A phenylalanine sits amid a strip of small hydrophobic side chains, fringed by glutamates, on the helical surface of a MarR family transcriptional regulator. This surface is the site for the antibody Fv described here. All structures and binding outcomes below are computational predictions, not measurements.

Target sequence: MTANQPTGPQSGAPAEGPIRDQLRNLTRRQQRFERYLGRQMHVDPAGLAVMDRLVSAGSATPSELARELSTSTAAMTLVIDRLADGGHVSRQPHPSDRRKVLVTPAQQWEEAAFAHVEPLVAGIGEITESMTPEEQATVAAFLERAVAVYDRATKV

Starting Fv: VH: QVQLVQSGAEVKKPGASVKVSCKASGYYISDRIINWMRQAPGQGLEWMGWIDTWYGFKKYADKFQGRVTFTLDTSISTAYMELSRLRSDDTAVYYCAREEYGIRASGYWGQGTLVTVSS VL: DVVMTQSPLSLPVTLGQPASISCRSSQSLVNSKGDNLLHWYLQKPGQSPQLLIYKASNRASGVPDRFSGSGSGTDFTLKISRVEAEDVGVYYCMQDLGYRGTFGQGTKLEIK

The two are predicted to dock like this:
């Protein structure tokens, strides 16, 4: 039983706030959704990370993917081989360097994956649309600052 | 409210590429689907495809598959459409339009970008 | 591929009179939720297209109630109860079943 703790800002540890709890909950729900998507699309977590990068930022060489996803080129080649065997990507000649190939997502994979993500995207979009511009700006500013904190914490 | 402002008119030669920009204001562009359409002089509207601004999923109309690329730069709230290996029959006004979730229709349109392809 | 057929392609109308535009698809436009994925747009002279009706029958924000949409499956109609001078332009139906869009040919409405 703790006796006579001071109230207010001089307390030893800050209480967890609802923002911190909800940020943690959202992160865990995003991870759960990614596992669900991987199961529906028949890709493992490494494969899903590659597909996400290809969808969001376009075709890439195996060495670009290895660098961006922090793995060896050898490990990335195995992931790409599994994705190609599953029909999820294709390799195409690089337009400016004949020694390189571009890994490109299959359009039919994108169509099938989008069917699973569309309810999430639509639901979040509806929430955002119901907010005032001021509310949106406040939330966006918080999230941007939180991302910067994560980026700083992951640099040694 | 929501405005989509497109880049200015362009004149290109056959075989070149064109990149049309579509800058959103009033909303964060990553929250919406952006459709791309075109309209040749005196002709009807033609759907070219869309990009999902949350994950970057894309769909291209079969006619443009292999020649068109949609991209985003969320840091400046701008979507891009690049069309390569231009031909004279690519002369058209190109539109971007925002599809609103829940209604499945393009409620906000850019002003259009005239691209003229001539030798 | 879904083929969209509009009729008429040209529609001269007297001010104050009703107008009706038909749109027919080569296949049903009903999705798994039961929505009719058929939309109507108006392109006024010199302007970008604007949304009039979404999902067959729902008026977009700011659209006057003299515009109405109806139909289901493969047959759809846009009606204007009393045509005004500002209604001049080209009307397009558009389907997006499976997130793959197709426009009709357009109907040019003119005041005669």
């Amino acid at each position: 039983m703790t006796a006579n703790q001071p109230t207010g800002p001089q307390s030893g540890a800050p209480a967890e706030g609802p923002i911190r709890d909800q940020l943690r909950n959202l992160t865990r729900r995003q991870q759960r959704f990614e596992r669900y998507l991987g199961r529906q699309m028949h890709v493992d977590p490494a494969g899903l990370a590659v597909m996400d990068r290809l969808v969001s930022a376009g075709s890439a060489t195996p060495s670009e993917l290895a660098r961006e996803l922090s793995t060896s080129t050898a490990a990335m080649t195995l992931v790409i081989d599994r994705l190609a065997d599953g029909g999820h990507v294709s390799r195409q000649p690089h337009p400016s360097d004949r020694r390189k190939v571009l890994v490109t997502p299959a359009q039919q994979w994108e169509e099938a994956a989008f069917a699973h993500v569309e309810p999430l995207v639509a639901g979040i979009g509806e929430i955002t649309e119901s907010m005032t511009p001021e509310e949106q700006a406040t939330v966006a500013a918080f999230l941007e600052r939180a991302v910067a904190v994560y980026d700083r914490a992951t640099k040694v | 409210q929501v405005q989509l402002v497109q880049s200015g008119a362009e004149v290109k030669k056959p075989g070149a590429s064109v990149k049309v920009s579509c800058k959103a204001s009033g909303y964060y562009i990553s929250d919406r689907i952006i459709n791309w359409m075109r309209q040749a002089p005196g002709q009807g509207l033609e759907w070219m495809g869309w990009i999902d601004t949350w994950y970057g999923f894309k769909k291209y109309a079969d006619k443009f598959q292999g020649r068109v690329t949609f991209t985003l730069d969320t840091s400046i709230s701008t979507a891009y459409m690049e069309l390569s290996r231009l031909r004279s029959d690519d002369t058209a006004v190109y539109y971007c339009a925002r599809e609103e979730y829940g209604i499945r229709a393009s409620g906000y349109w850019g002003q259009g970008t005239l691209v003229t392809v001539s030798s | 591929d879904v083929v969209m057929t509009q009729s008429p392609l040209s529609l001269p109308v007297t001010l104050g009179q009703p107008a009706s535009i038909s749109c027919r698809s080569s296949q049903s436009l009903v999705n798994s939720k039961g929505d009719n994925l058929l939309h109507w747009y108006l392109q006024k002279p010199g302007q970008s297209p604007q949304l009039l009706i979404y999902k067959a029958s729902n008026r977009a924000s700011g659209v006057p109630d003299r515009f109405s949409g109806s139909g289901s499956g493969t047959d759809f109609t846009l009606k204007i109860s009393r045509v005004e001078a500002e209604d001049v332009g080209v009307y397009y139906c558009m389907q997006d079943l499976g997130y793959r869009g197709t426009f009709g040919q357009g109907t040019k409405l003119e005041i005669k």

The prefixes H: and L: mark the binder's heavy and light chains, each numbered sequentially, and unprefixed residues belong to the target. In the computed starting model, the phenylalanine, F114, is surrounded by H:W50, H:D52, H:F57 and L:Y99. Each candidate is built on and compared with the template, the best design so far.

The first candidate is H:Y27N + H:W54L + H:Y55T + H:Y101L. In CDR-H2, H:W54 rests against V121 and I124, and H:Y55 against V117 and V121. H:Y101 in CDR-H3 covers V121, A122 and G125, while H:Y27 in CDR-H1 has no stable contact. The candidate scores far below the template. It cannot be placed reliably on the target, plausibly because three rings leave the hydrophobic strip at once, though no single mutation can be blamed.

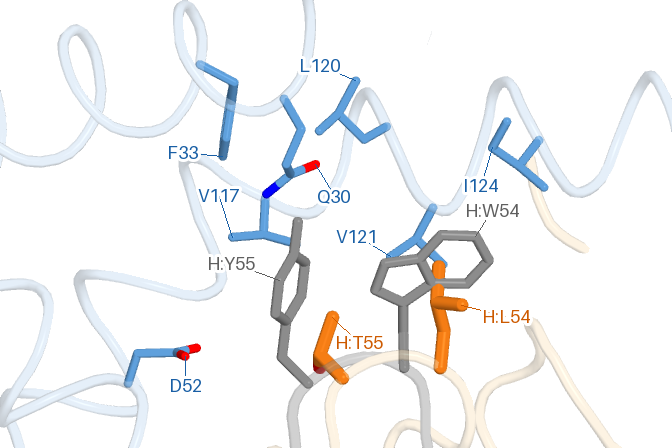
H:Y55T and H:W54L near V117, V121 and I124, with old side chains gray, new ones orange and target residues blue. In every panel, a dashed line is a polar contact in that particular model; the discussion ignores those that don't recur across predictions.

H:Y55L alone replaces the tyrosine that lies on V117 and V121. The result is about level with the template. Leucine only grazes those valines, V55 and S56, and the salt bridge from H:K59 to E111 disappears. A smaller hydrophobic side chain appears tolerable here, but the mutation is not kept.

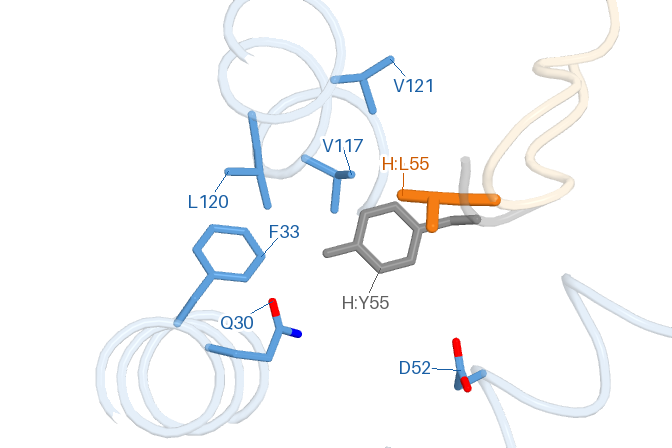
H:Y55L with Q30, F33, V117 and V121.

H:R32E reverses the charge of a CDR-H1 arginine that lies against E129 and forms a salt bridge with it. This candidate scores below the template. Its pose is uncertain, but repulsion between the new carboxylate and the acidic edge of the site is a likely cause.

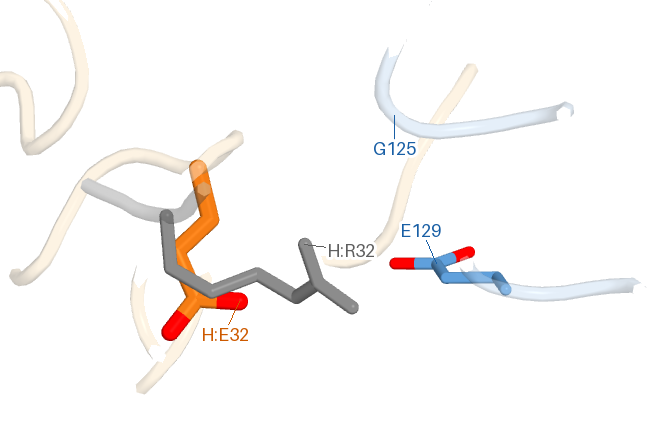
H:R32E beside G125 and E129.

H:F57I alters the CDR-H2 phenylalanine nestled among V55, E110, A113, F114 and V117. Isoleucine scores below the template. No dependable pose emerges; a branched side chain probably fills this space less well than a flat ring.

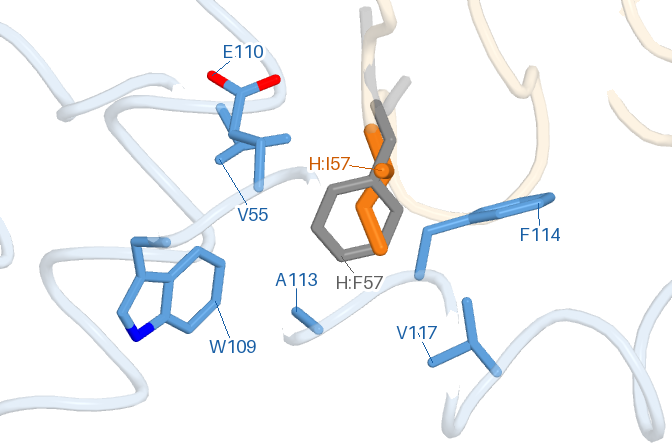
H:F57I among V55, E110, A113, F114 and V117.

H:F57V puts valine in place of the same ring, between V55 and the helix bearing F114. The candidate falls far below the template, with its placement unresolved. Valine is one carbon smaller than isoleucine and fares worse, suggesting that nonpolar volume matters here.

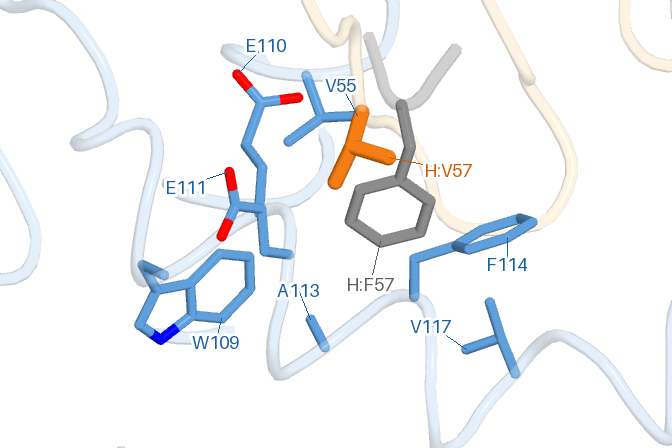
H:F57V laid onto the template's pose, near V55, A113, F114 and V117.

H:Y55W enlarges the ring that contacts V117 and V121. It scores far below the template and yields no trustworthy complex. Since leucine is tolerated here, the bulky indole may simply not fit the available space.

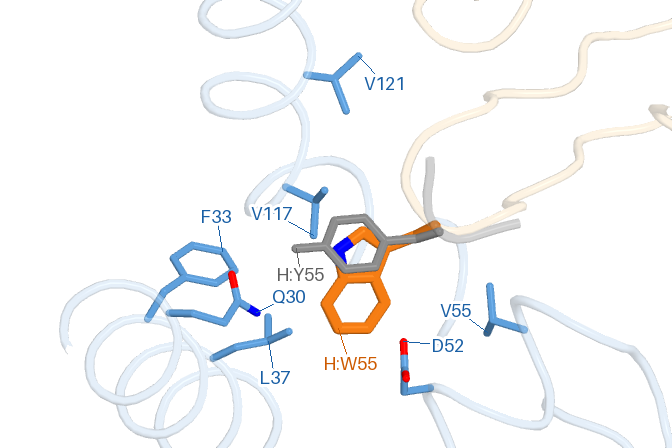
H:Y55W with Q30, F33, L37, V117 and V121.

In H:R32H + H:Y55L + H:E99Q + H:Y101H, the mutations replace the arginine paired with E129, both tyrosines flanking V121, and a CDR-H3 glutamate with no persistent contact. The combination scores far below the template, and its binding mode is undefined. H:Y55L is neutral alone, so the loss presumably involves the other mutations or their interplay.

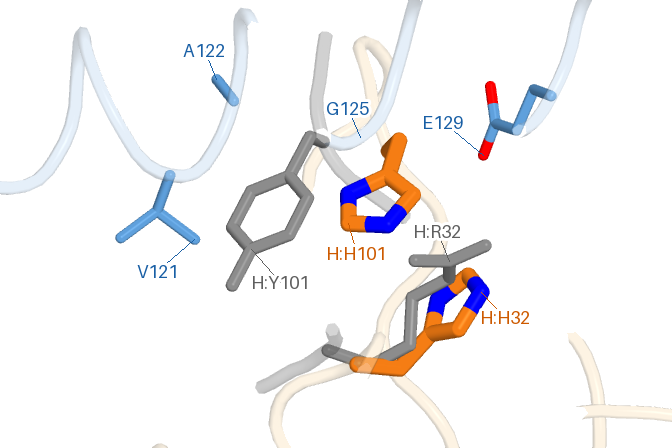
H:Y101H and H:R32H near V121, A122, G125 and E129.

Next comes H:D52Q + H:G56S + H:K58L + L:A60F. H:D52 leans on F114, H:G56 skims V55 and E110, and L:A60 in CDR-L2 has no regular partner. H:K58 hydrogen-bonds to the V55 backbone and, through its own backbone, to E110. The candidate comes in below the template. With no reliable pose, a disturbed CDR-H2 turn is only one possible explanation.

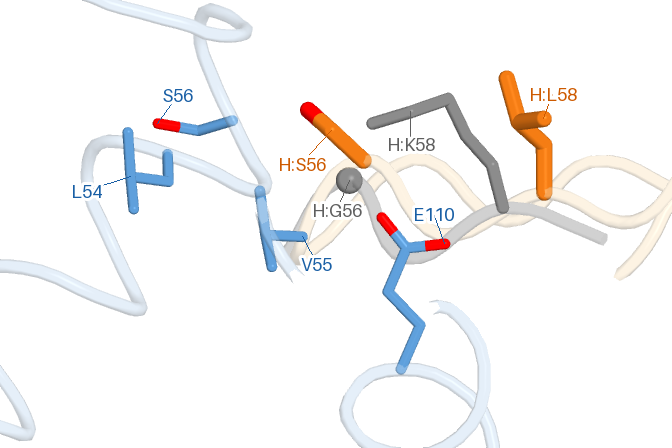
H:K58L and H:G56S beside L54, V55, S56 and E110.

H:W54F + H:K58M + H:R98N + L:R100N changes the tryptophan on V121 and I124, the lysine bonded to V55, and two arginines that lightly touch E129 and E111, respectively. This set scores far below the template and has no settled position on the target. A smaller ring and the loss of three positive charges near an acidic surface could both contribute.

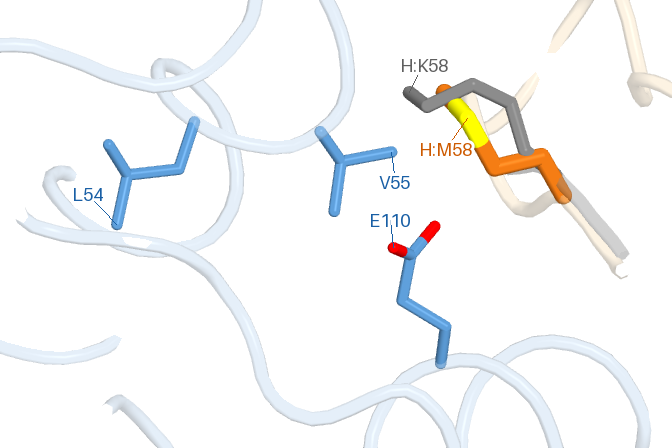
H:K58M laid onto the template's pose, with L54, V55 and E110.

H:F57N substitutes a small amide for the ring enclosed by V55, A113, F114 and V117. Asparagine scores far below the template. Its contacts cannot be assigned, but the result agrees with isoleucine and valine: this position seems to need a large nonpolar side chain.

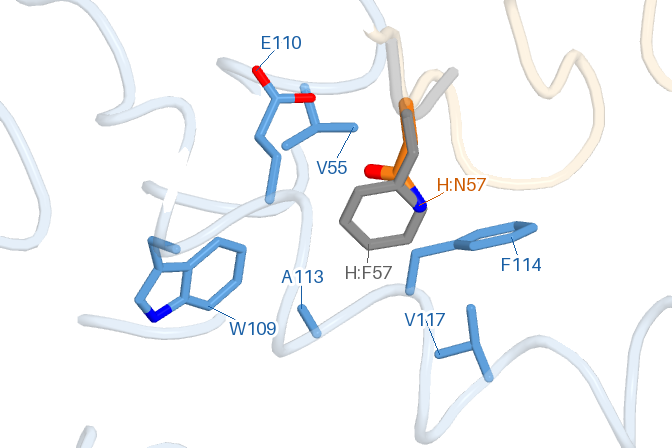
H:F57N laid onto the template's pose, among V55, A113, F114 and V117.

H:Y27L + H:W50R + H:W54I + H:F57M replaces the noncontacting CDR-H1 tyrosine and three CDR-H2 aromatics that together span F114 to I124. The outcome is far below the template, without a credible pose. Lost ring packing and a charge beside F114 are reasonable suspects, although their effects cannot be separated.

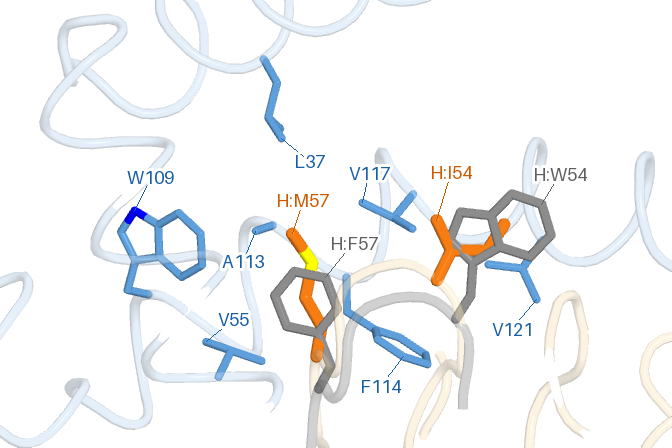
H:F57M and H:W54I with V55, F114, V117 and V121.

H:Y101H alone exchanges the tyrosine over V121, A122 and G125 for a smaller, polar ring. It scores far above the template and takes its place. Histidine itself only brushes E129, but its neighbors rearrange. H:R32 gains packing and a salt bridge with E118, H:W54 reaches V117, H:Y55 leaves V121, and H:E100 no longer sits close to the like-charged E129. The benefit may therefore be indirect. This mutation also belongs to an earlier low-scoring combination, showing how a group can conceal a useful change.

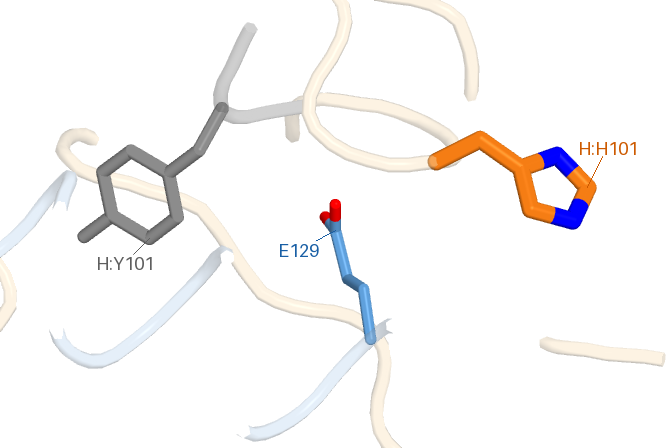
H:Y101H near E129, with the previous binder laid onto the new pose.

On the template carrying H:Y101H, the next candidate is H:W54I + H:F57Y + H:K59Q + L:R100K. Here H:W54 contacts V117, L120, V121 and I124, and H:F57 retains its niche beside F114, also touching W109. H:K59 lies against Q107 and, like L:R100, forms a salt bridge with E111. The candidate scores far below the template. Its geometry is unresolved; reduced hydrophobic coverage, an added hydroxyl in a snug space and a lost charge pair may each play a part.

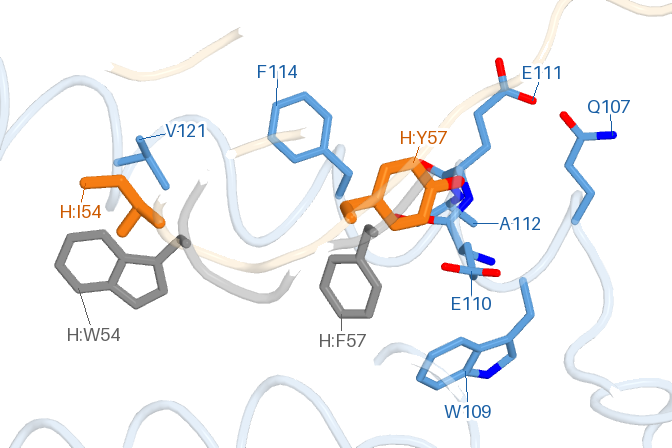
H:F57Y and H:W54I laid onto the template's pose, near W109, E110, F114 and V121.

H:D31N + H:R32H + H:D52E + H:G102K involves all three heavy-chain loops. H:D31 grazes V121, while H:R32 lies on E118, V121 and A122 and pairs with the E118 carboxylate. H:D52 contacts F114, and the H:G102 backbone hydrogen-bonds to E129. Scoring far above the template, this candidate becomes the new one, with all four mutations carried forward.

The pose shifts. H:N31 hydrogen-bonds to the V121 backbone, H:H32 has no lasting contact, and H:E52 only skims F114 and V121. H:K102 keeps the backbone bond to E129. H:Y55 regains V121 but loses a hydrogen bond to Q30, H:I33 leaves F114, H:W54 leaves V117, and H:E100 returns against E129 despite their like charges. The new hydrogen bond and the removal of a carboxylate beside V121 may help, but these mixed changes do not fully explain the gain, and no mutation can take sole credit.

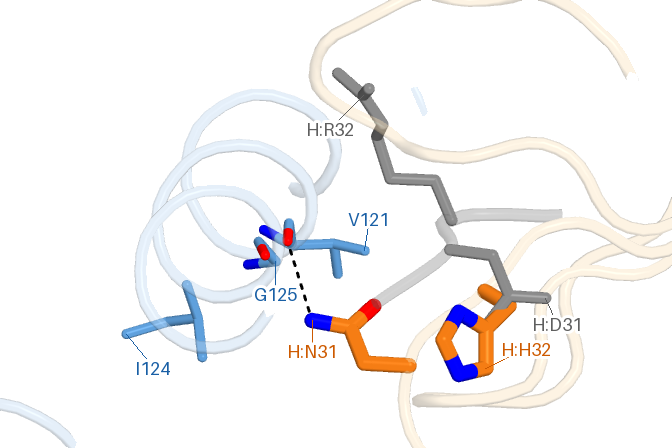
H:R32H and H:D31N near V121, I124 and G125, with the previous binder laid onto the new pose.

H:N31L replaces the asparagine bonded to the V121 backbone. Leucine scores below the template and is not retained. It settles against I124 and T128, and H:E52 gains packing with F114, but a leucine side chain cannot form the hydrogen bond. That polar contact appears to be worth more than the added nonpolar surface.

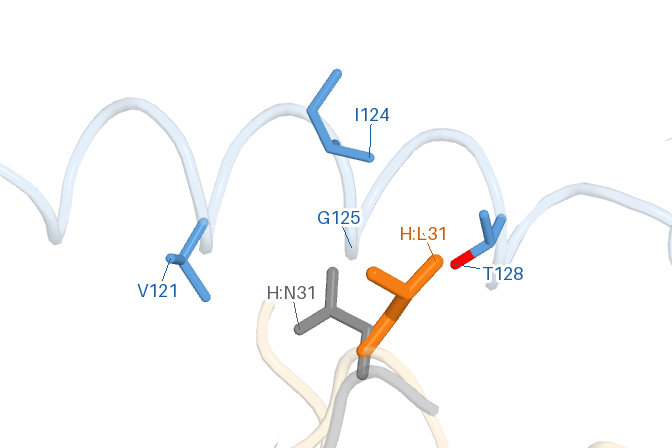
H:N31L with V121, I124, G125 and T128.

The best design overall is H:D31N + H:R32H + H:D52E + H:Y101H + H:G102K. It scores far above the starting Fv, and its interface is predicted with confidence.

Final Fv: VH: QVQLVQSGAEVKKPGASVKVSCKASGYYISNHIINWMRQAPGQGLEWMGWIETWYGFKKYADKFQGRVTFTLDTSISTAYMELSRLRSDDTAVYYCAREEHKIRASGYWGQGTLVTVSS VL: DVVMTQSPLSLPVTLGQPASISCRSSQSLVNSKGDNLLHWYLQKPGQSPQLLIYKASNRASGVPDRFSGSGSGTDFTLKISRVEAEDVGVYYCMQDLGYRGTFGQGTKLEIK

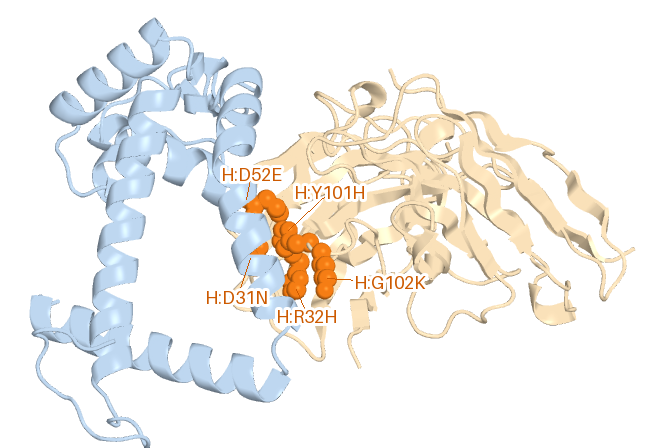
The final complex, with the target pale blue, the binder pale orange and side chains that differ from the start as orange spheres.

The predictions favor a binder that lays aromatic rings along the hydrophobic strip: H:W50 and L:Y99 on F114, H:F57 among V55, A113, F114 and V117, and H:W54 on V121 and I124. The evidence is clearest for H:F57, since the tryptophans change only in combinations and L:Y99 is never varied. H:Y55 tolerates replacement by leucine, and histidine is preferred to tyrosine at H:101.

Around this core, the favored design makes polar contacts. H:N31 and H:K58 bond to the target backbone, H:Q65 to Q107, L:R100 to E111 and L:Y99 to E118, while the backbones of H:H101 and H:K102 bond to E129. The predictions argue against smaller or polar residues at H:57, tryptophan at H:55, glutamate at H:32, leucine in place of the amide at H:31, and removing several interface rings at once.